Q: How does a binder hold on to a surface where exposed greasy side chains sit among acidic ones? That is the problem at this site on the bacterial glycine cleavage system H protein.

The target sequence is: MSDIPSDLHYTAEHEWIRRSGDDTVRVGITDYAQSALGDVVFVQLPVIGTAVTAGETFGEVESTKSVSDLYAPISGKVSEVNSDLDGTPQLVNSDPYGAGWLLDIQVDSSDVAALESALTTLLDAEAYRGTLTE

The starting design, a helical minibinder of 86 residues, is: PREIVEDALGLIRRLRRSTYPDERRRKRLKAEIRYLYNLLKAAGYNPYKLEELRYELEDLIRRFEEGEEDVFDIIDEFERIVREVQ

The predicted pose of the binder on its target:
Amino acid sequence: MSDIPSDLHYTAEHEWIRRSGDDTVRVGITDYAQSALGDVVFVQLPVIGTAVTAGETFGEVESTKSVSDLYAPISGKVSEVNSDLDGTPQLVNSDPYGAGWLLDIQVDSSDVAALESALTTLLDAEAYRGTLTE
Amino acid sequence: PREIVEDALGLIRRLRRSTYPDERRRKRLKAEIRYLYNLLKAAGYNPYKLEELRYELEDLIRRFEEGEEDVFDIIDEFERIVREVQ
Repeated sequence: MSDIPSDLHYTAEHEWIRRSGDDTVRVGITDYAQSALGDVVFVQLPVIGTAVTAGETFGEVESTKSVSDLYAPISGKVSEVNSDLDGTPQLVNSDPYGAGWLLDIQVDSSDVAALESALTTLLDAEAYRGTLTE
Repeated sequence: PREIVEDALGLIRRLRRSTYPDERRRKRLKAEIRYLYNLLKAAGYNPYKLEELRYELEDLIRRFEEGEEDVFDIIDEFERIVREVQ
């Protein structure tokens, strides 16, 4: 049974979202996703300052099995990227909810109230778990 | 190590067929080189052969970082090294 932390939000594309500040979220892929991908070899992430749009790709994960797109769960700007993945991409496999995080997205200050609303439209852990049984 | 070698060759083939700009291709090549070494080390590959491999791969990365060589020539040499893994 895949680990699905109860305090996160999720996308149907197997990304998790953790609120890390009033205007900031952290994004990674789920334990289910890393297991299905197999050994992660490379993660292509945008540079800090890049604008991302909800539902559009922001990067890629390459495993021995495939190359998979990464989708932005919310719109904003990339405020941090996990530079450890350059040398140690297998962190995505070994610690997907911790050291294997991908990037942070910061919303515009005028959109902070909208961030809370956007997060509530994402999947909670129980809803995400339901998508895996399909 | 046969499965490891086959996986590495698959990654190389994917990289050759990609339409990535050279800079992006170089980053992925570096990641593929590190992957091979780390996976062989984790699998308990012969430590004397692993040390020889480490030297060859570090030389390849150094040449890559100097930026003087065509990325496809470096890919060709990496593939040769991978095919020699026993």

A: It must cover hydrophobic surface without leaving charges stranded away from water. The target's strands present V41 and F42 near the acidic E60 and E62, while its loops supply D39 and T64. Every structure and outcome here is computed, with no lab measurement behind it.

Q: Does the binder swap K27Y push predicted affinity up or down?

A: Down, so the start remains the running best. Binder K27 lies against target F42. The tyrosine variant cannot be placed reliably on the target, so its contacts offer no explanation.

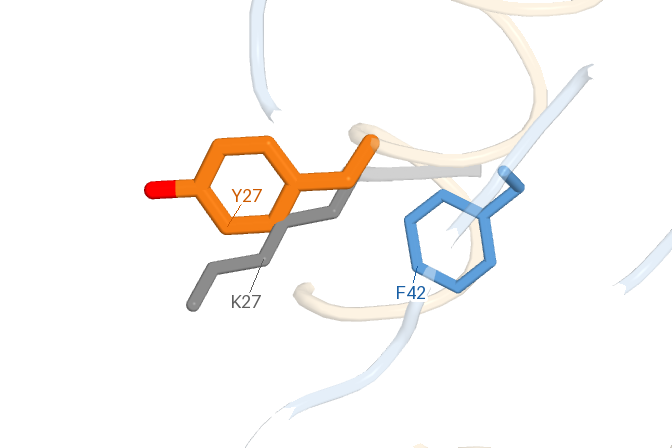
K27Y is shown near target F42, with the old side chain in gray, the new one in orange and the target in blue. Here and below, any dashes link polar atoms that lie close in one sampled model; the discussion ignores those that don't recur across predictions.

Q: Is the Y35K variant predicted to be a stronger binder?

A: No, far weaker. Binder Y35 hydrogen-bonds to target D39 and rests against D39, V41 and T64. The variant has no trustworthy pose, but a flexible lysine plausibly cannot replace a broad ring tipped with a hydroxyl.

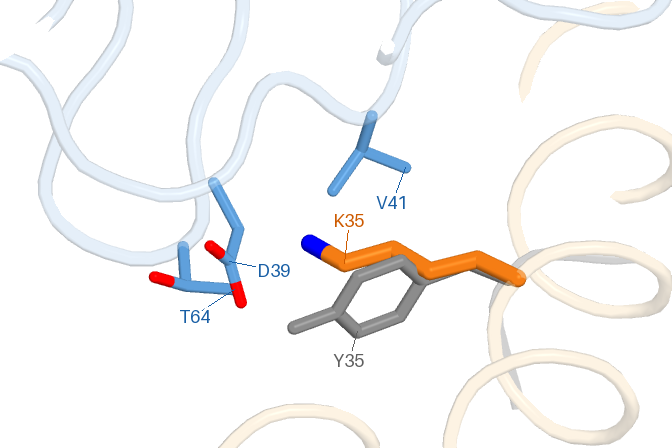
Y35K is overlaid on the earlier pose, with target D39, V41 and T64.

Q: How do the predictions rate L11Q: helps, hurts, or neutral?

A: Hurts, badly. Binder L11 nestles against target V41 and T64. Where the variant sits is uncertain, though a polar amide is probably a poor match for those methyl groups.

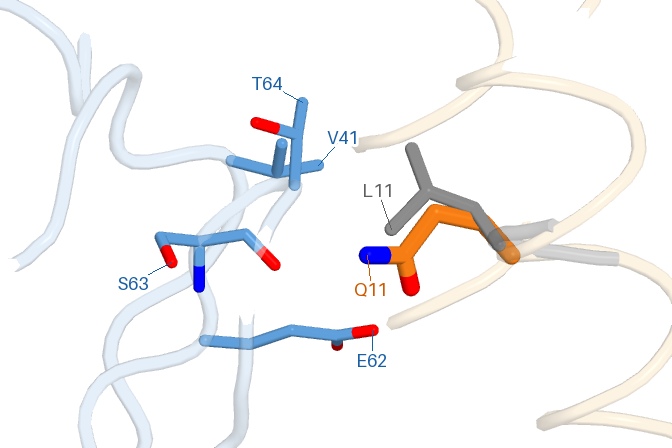
L11Q is overlaid on the earlier pose, with target V41, E62, S63 and T64.

Q: Which way does L39K move the computed affinity?

A: Up, by a lot, and this variant becomes the running best. The binder's leucine only grazes target D39, whereas lysine forms a salt bridge with it. The gain likely comes from giving that carboxylate an oppositely charged partner.

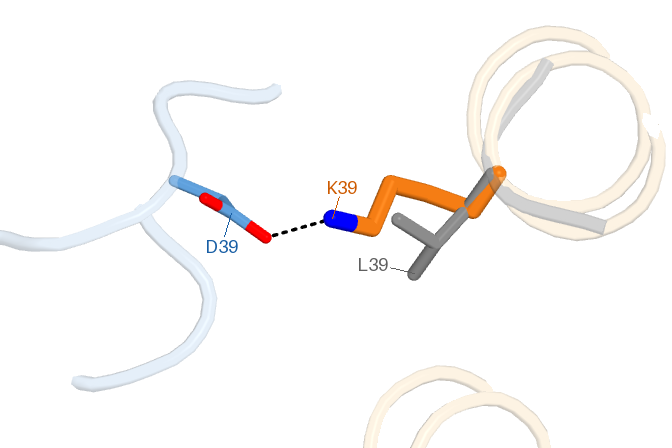
The binder's L39K swap appears beside target D39.

Q: With that swap kept, is A31L/R34T expected to bind more strongly?

A: No, much more weakly. Binder A31 fits against target V41 and F42, and binder R34 hydrogen-bonds to the backbone of target D86. Crowding or a lost bond could be responsible, but with simultaneous swaps and no dependable pose, neither can be singled out.

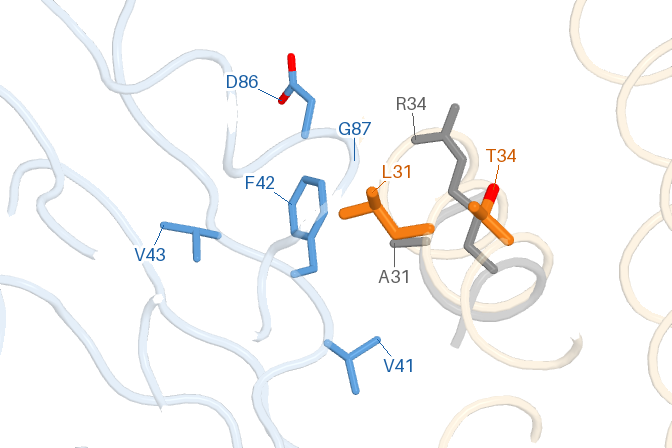
A31L/R34T is overlaid on the earlier pose, with target V41, F42, V43, D86 and G87.

Q: Is Y20F predicted to help, hurt, or be neutral?

A: To hurt. Y20, in a binder loop, hydrogen-bonds to target E60, which phenylalanine merely brushes. Only the hydroxyl is removed, so that bond seems to be what makes tyrosine useful here.

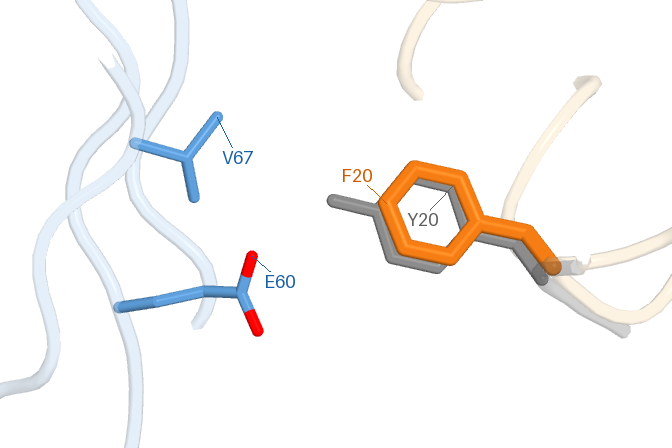
Y20F is shown with target E60 and V67.

Q: Does K27M/R34L send modelled affinity up or down?

A: Neither direction, it seems, and the running best stands. Methionine leans on target F42 as lysine does, while leucine gives up the bond from binder R34 to the target's D86 backbone and finds no lasting partner. That bond and the charge at binder position 27 both look dispensable, unless the effects cancel.

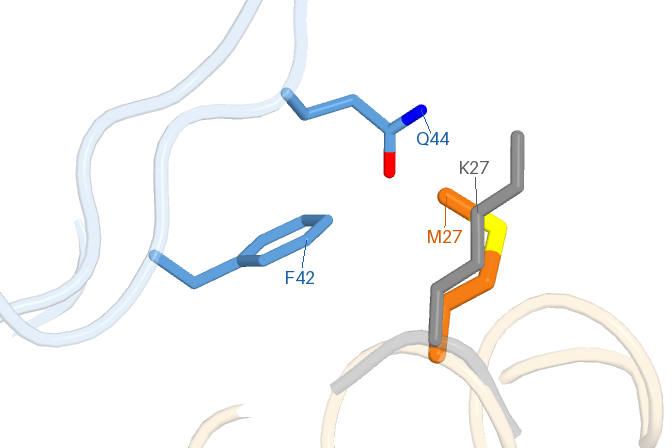
K27M is shown with target F42 and Q44.

Q: Is R28M a stronger binder in the predictions?

A: No, weaker. Binder R28 lies against target F42 and forms salt bridges with E60 and E62. Methionine touches target V41, F42 and E62 but cannot pair with the acids, which probably explains the drop.

The pose also shifts. Binder Y20 now touches and hydrogen-bonds to target E62, and binder R24 meets target F42. Meanwhile binder D7 and L11 leave target T64, and binder R14 leaves target S66.

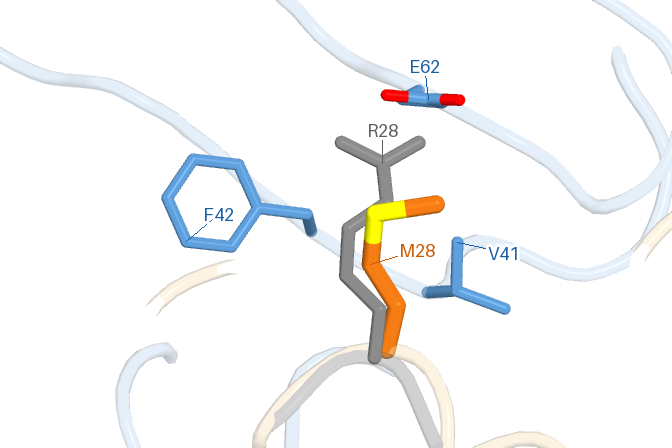
R28M is shown with target V41, F42 and E62, the old binder overlaid on the new pose.

Q: What is the computed verdict on R24S: helps, hurts, or neutral?

A: Helps, so it joins L39K in the running best. Binder R24 rests against target Q44, which serine scarcely reaches. The contacts do not explain why less is better here.

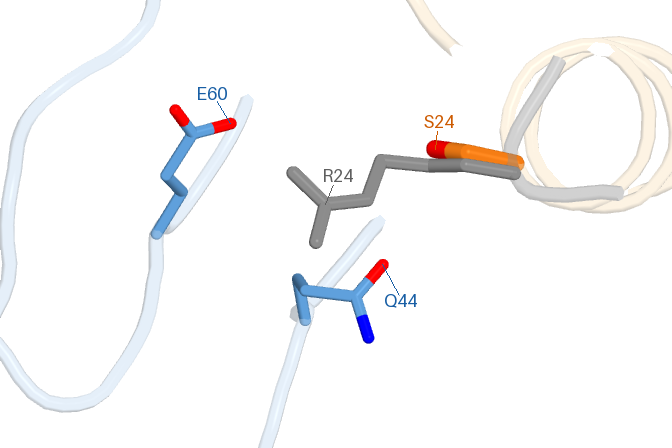
R24S is shown with target Q44 and E60.

Q: I'd welcome your opinion on whether E32I/F64L pushes predicted affinity up or down.

A: Up, and both swaps enter the running best. Binder E32 holds a negative charge near target E62, whereas isoleucine is uncharged and lightly touches target V41. Binder position 64, in the third helix, has no steady target contact with either side chain, and binder R34 loses its bond to the target's D86 backbone. Relief of charge repulsion is the likeliest reason, although no variant separates the swaps.

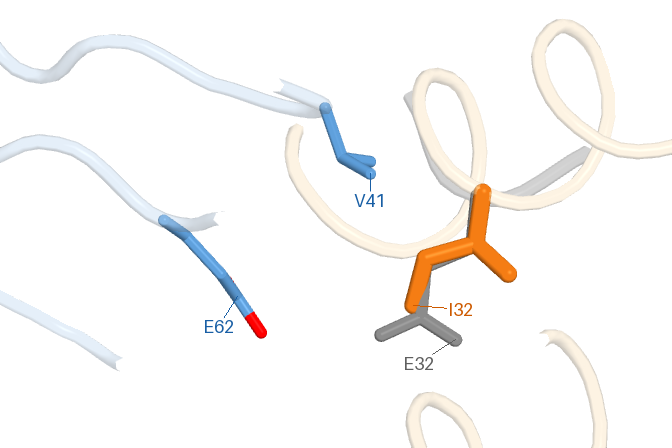
E32I is shown with target V41 and E62.

Q: Does adding A31L alone to that design give a stronger predicted binder?

A: No, a weaker one. Alanine sits against target V41 and F42. Leucine keeps F42 but trades V41 for target G87 and P89, and binder K27 comes off F42. The larger side chain seems to disturb a close fit, even though it is hydrophobic like the surface it faces.

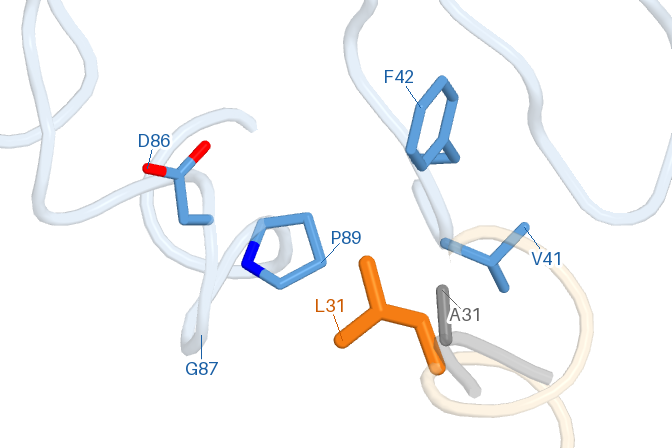
A31L is shown with target V41, F42, D86, G87 and P89.

Q: Rate R14Q/I32T by the predictions: helps, hurts, or neutral?

A: Hurts, greatly. Binder R14 forms a salt bridge with target E62, hydrogen-bonds to the backbone of S63 and T64, and lies along E62, S66 and V67. Glutamine only skims E62 and V67, and binder Y20 loses its bond to target E60. Threonine, like isoleucine, hardly touches target V41. The contacts point toward the lost arginine, but I32T may contribute.

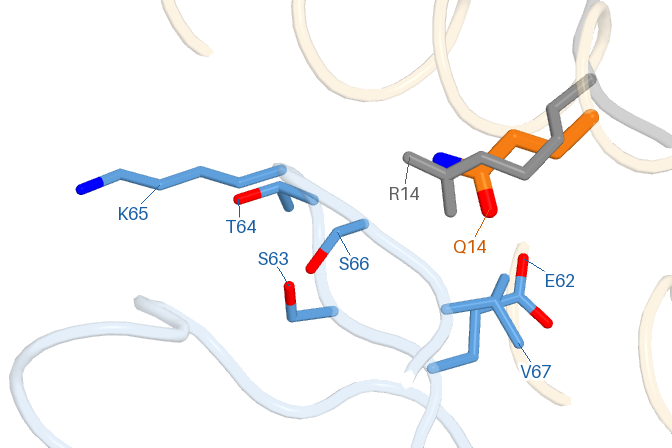
R14Q is shown with the target stretch from E62 to V67.

Q: In this running best, does L11Q move computed affinity up or down?

A: Far down, as it does in the starting design. Glutamine keeps leucine's contact with target T64 but loses V41. Binder D7 also moves away from the like charge of target D39, evidently without making up the loss. Hydrophobic cover for V41 appears to matter.

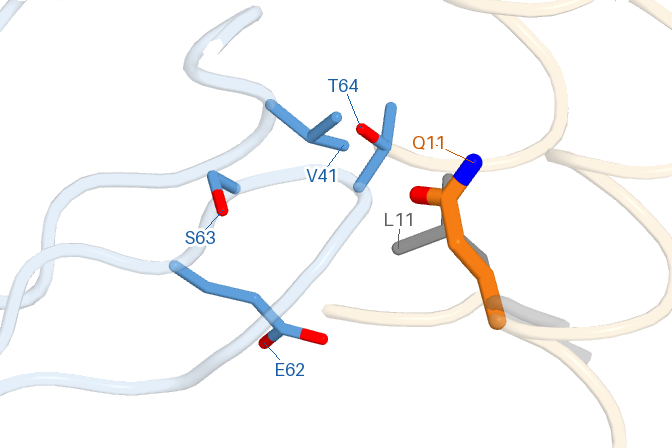
L11Q is shown with target V41, E62, S63 and T64.

Q: Is the D7A/L11A variant expected to be stronger?

A: No, far weaker. Binder A7 still meets target T64 and removes the charge near target D39. Binder A11, however, loses target V41 and only just reaches T64. Binder R14 also parts from target V67, and binder A31 from target V41. Shortening L11 is the probable cause, and any effect of D7A is hidden in the pair.

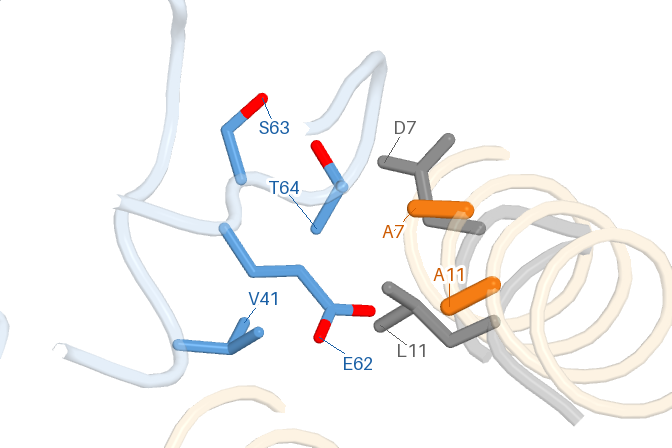
D7A/L11A is shown with target V41, E62, S63 and T64.

Q: Does K27Q/R28L help predicted binding, hurt it, or leave it alone?

A: It hurts a great deal. Both new side chains still lie against target F42, and leucine touches target E62, but the salt bridges to E60 and E62 vanish. Binder Y20 gains a hydrogen bond to target E62. Taken with R28M, this suggests that hydrophobic contact cannot replace the arginine's charge, though K27Q may share the blame.

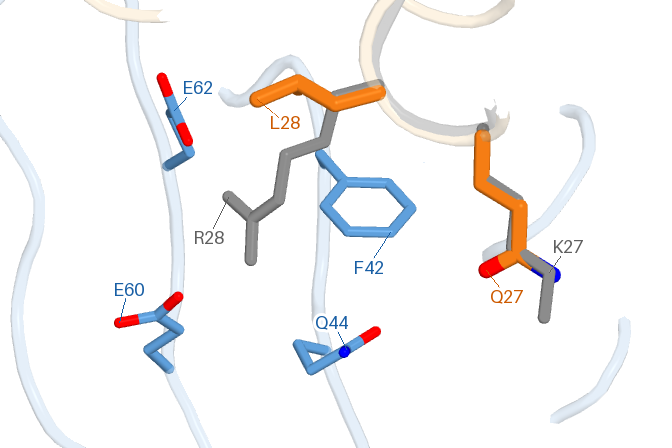
K27Q/R28L is shown with target F42, Q44, E60 and E62.

Q: Does N38S raise or lower the modelled affinity?

A: Neither, it seems, so it is not kept. Asparagine and serine both make only glancing contact with target Q90, which presumably leaves little to gain or lose.

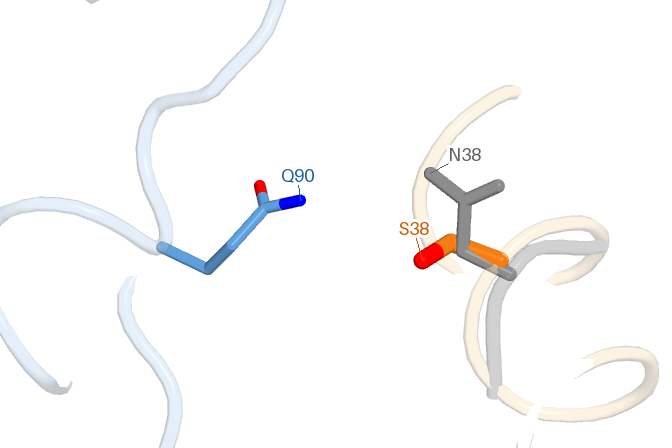
N38S is shown with target Q90.

Q: Is R14L predicted to make a stronger binder?

A: No, a weaker one. Leucine just brushes target E62 and V67, losing arginine's salt bridge to E62, its bonds to the S63 and T64 backbone, and its contact with S66. This stretch of the target seems to call for a long, positively charged hydrogen-bond donor.

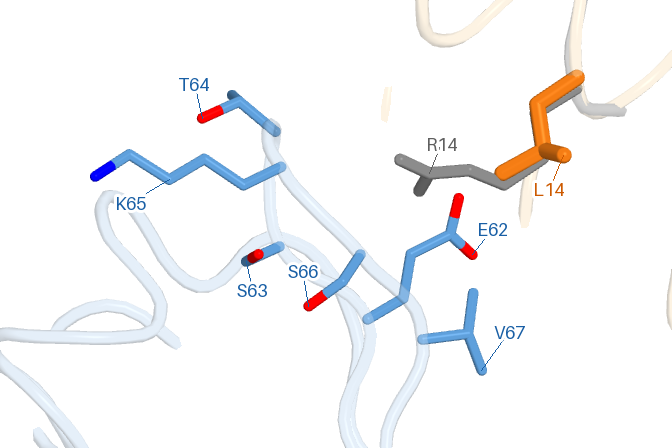
R14L is shown with the target stretch from E62 to V67.

Q: How does K27R/N38L rate in the predictions: helpful, harmful, or neutral?

A: Neutral, and the running best is unchanged. Arginine keeps lysine's contact with target F42 and adds a hydrogen bond to target Q44 and a salt bridge with D86. Leucine, like asparagine, only grazes target Q90. The added bonds bring no clear benefit, perhaps because water already serves those groups well.

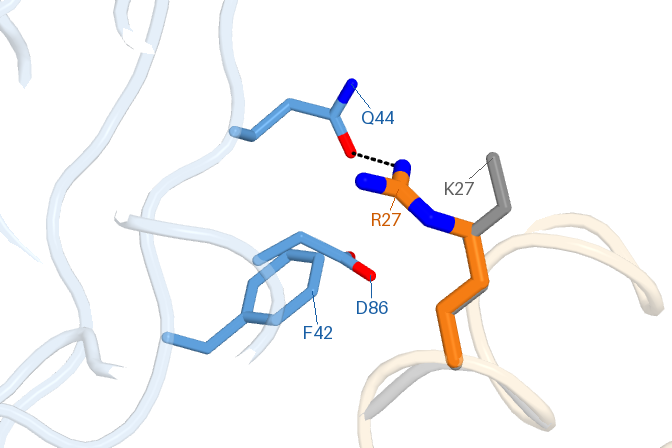
K27R is shown with target F42, Q44 and D86.

Q: Does L11S/K39G push expected affinity up or down?

A: Far down. Serine loses target V41 and scarcely meets T64, while glycine gives up the salt bridge to target D39. Binder R14 also slips off target S66 and V67, and binder A31 off target V41. Each swap removes something that looks useful in other trials, so both may contribute.

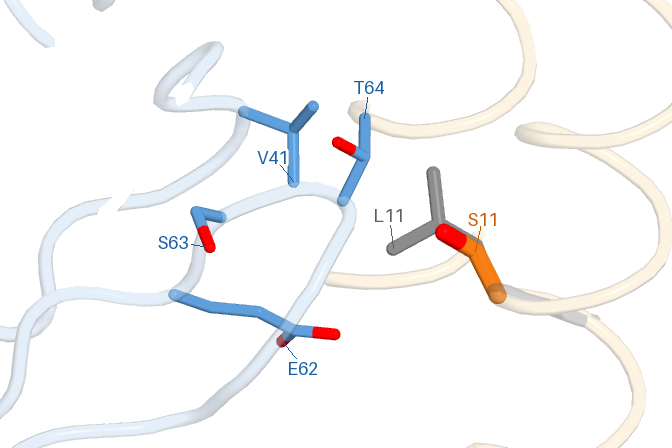
L11S is shown with target V41, E62, S63 and T64.

Q: Which design ranks highest overall?

A: The one carrying R24S/E32I/L39K/F64L. It is predicted to bind far better than the start, and its interface is modelled with confidence.

Its sequence is: PREIVEDALGLIRRLRRSTYPDESRRKRLKAIIRYLYNKLKAAGYNPYKLEELRYELEDLIRRLEEGEEDVFDIIDEFERIVREVQ

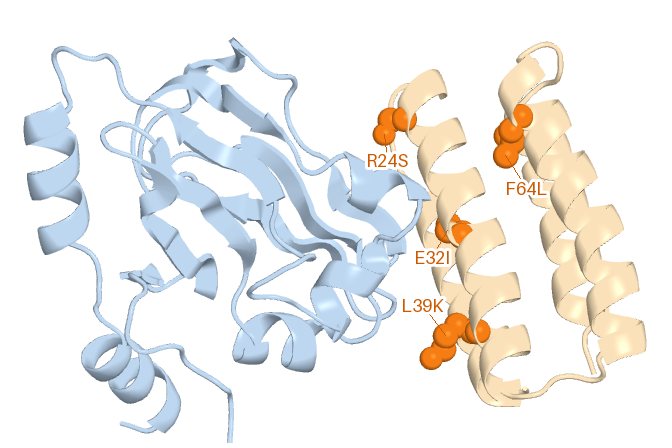
The whole final complex shows the target in pale blue and the binder in pale orange, with the R24S/E32I/L39K/F64L side chains as orange spheres.

Q: So what does this target want from a binder?

A: The predictions favor closely fitted hydrophobic contact on target V41 and F42, with partners for the surrounding acids. On the binder, the close fit comes from leucine at position 11, a small alanine at 31, and tyrosine at 35, which also bonds to target D39. For the acids, they favor binder R14 against target E62 and the adjoining backbone, binder R28 reaching target E60 and E62, the hydroxyl of binder Y20 on target E60, and binder K39 opposite target D39.

They also prefer serine to arginine at binder position 24, for unclear reasons, and isoleucine to glutamate at 32, though that preference is seen only alongside F64L. Binder positions 34 and 38 look more forgiving. Position 27 accepts methionine or arginine in paired swaps, but fares worse with tyrosine.

The things to avoid on the binder are a polar or short side chain at 11, extra bulk at 31, replacing the arginines at 14 and 28 or the tyrosines at 20 and 35, and probably a negative charge facing target E62.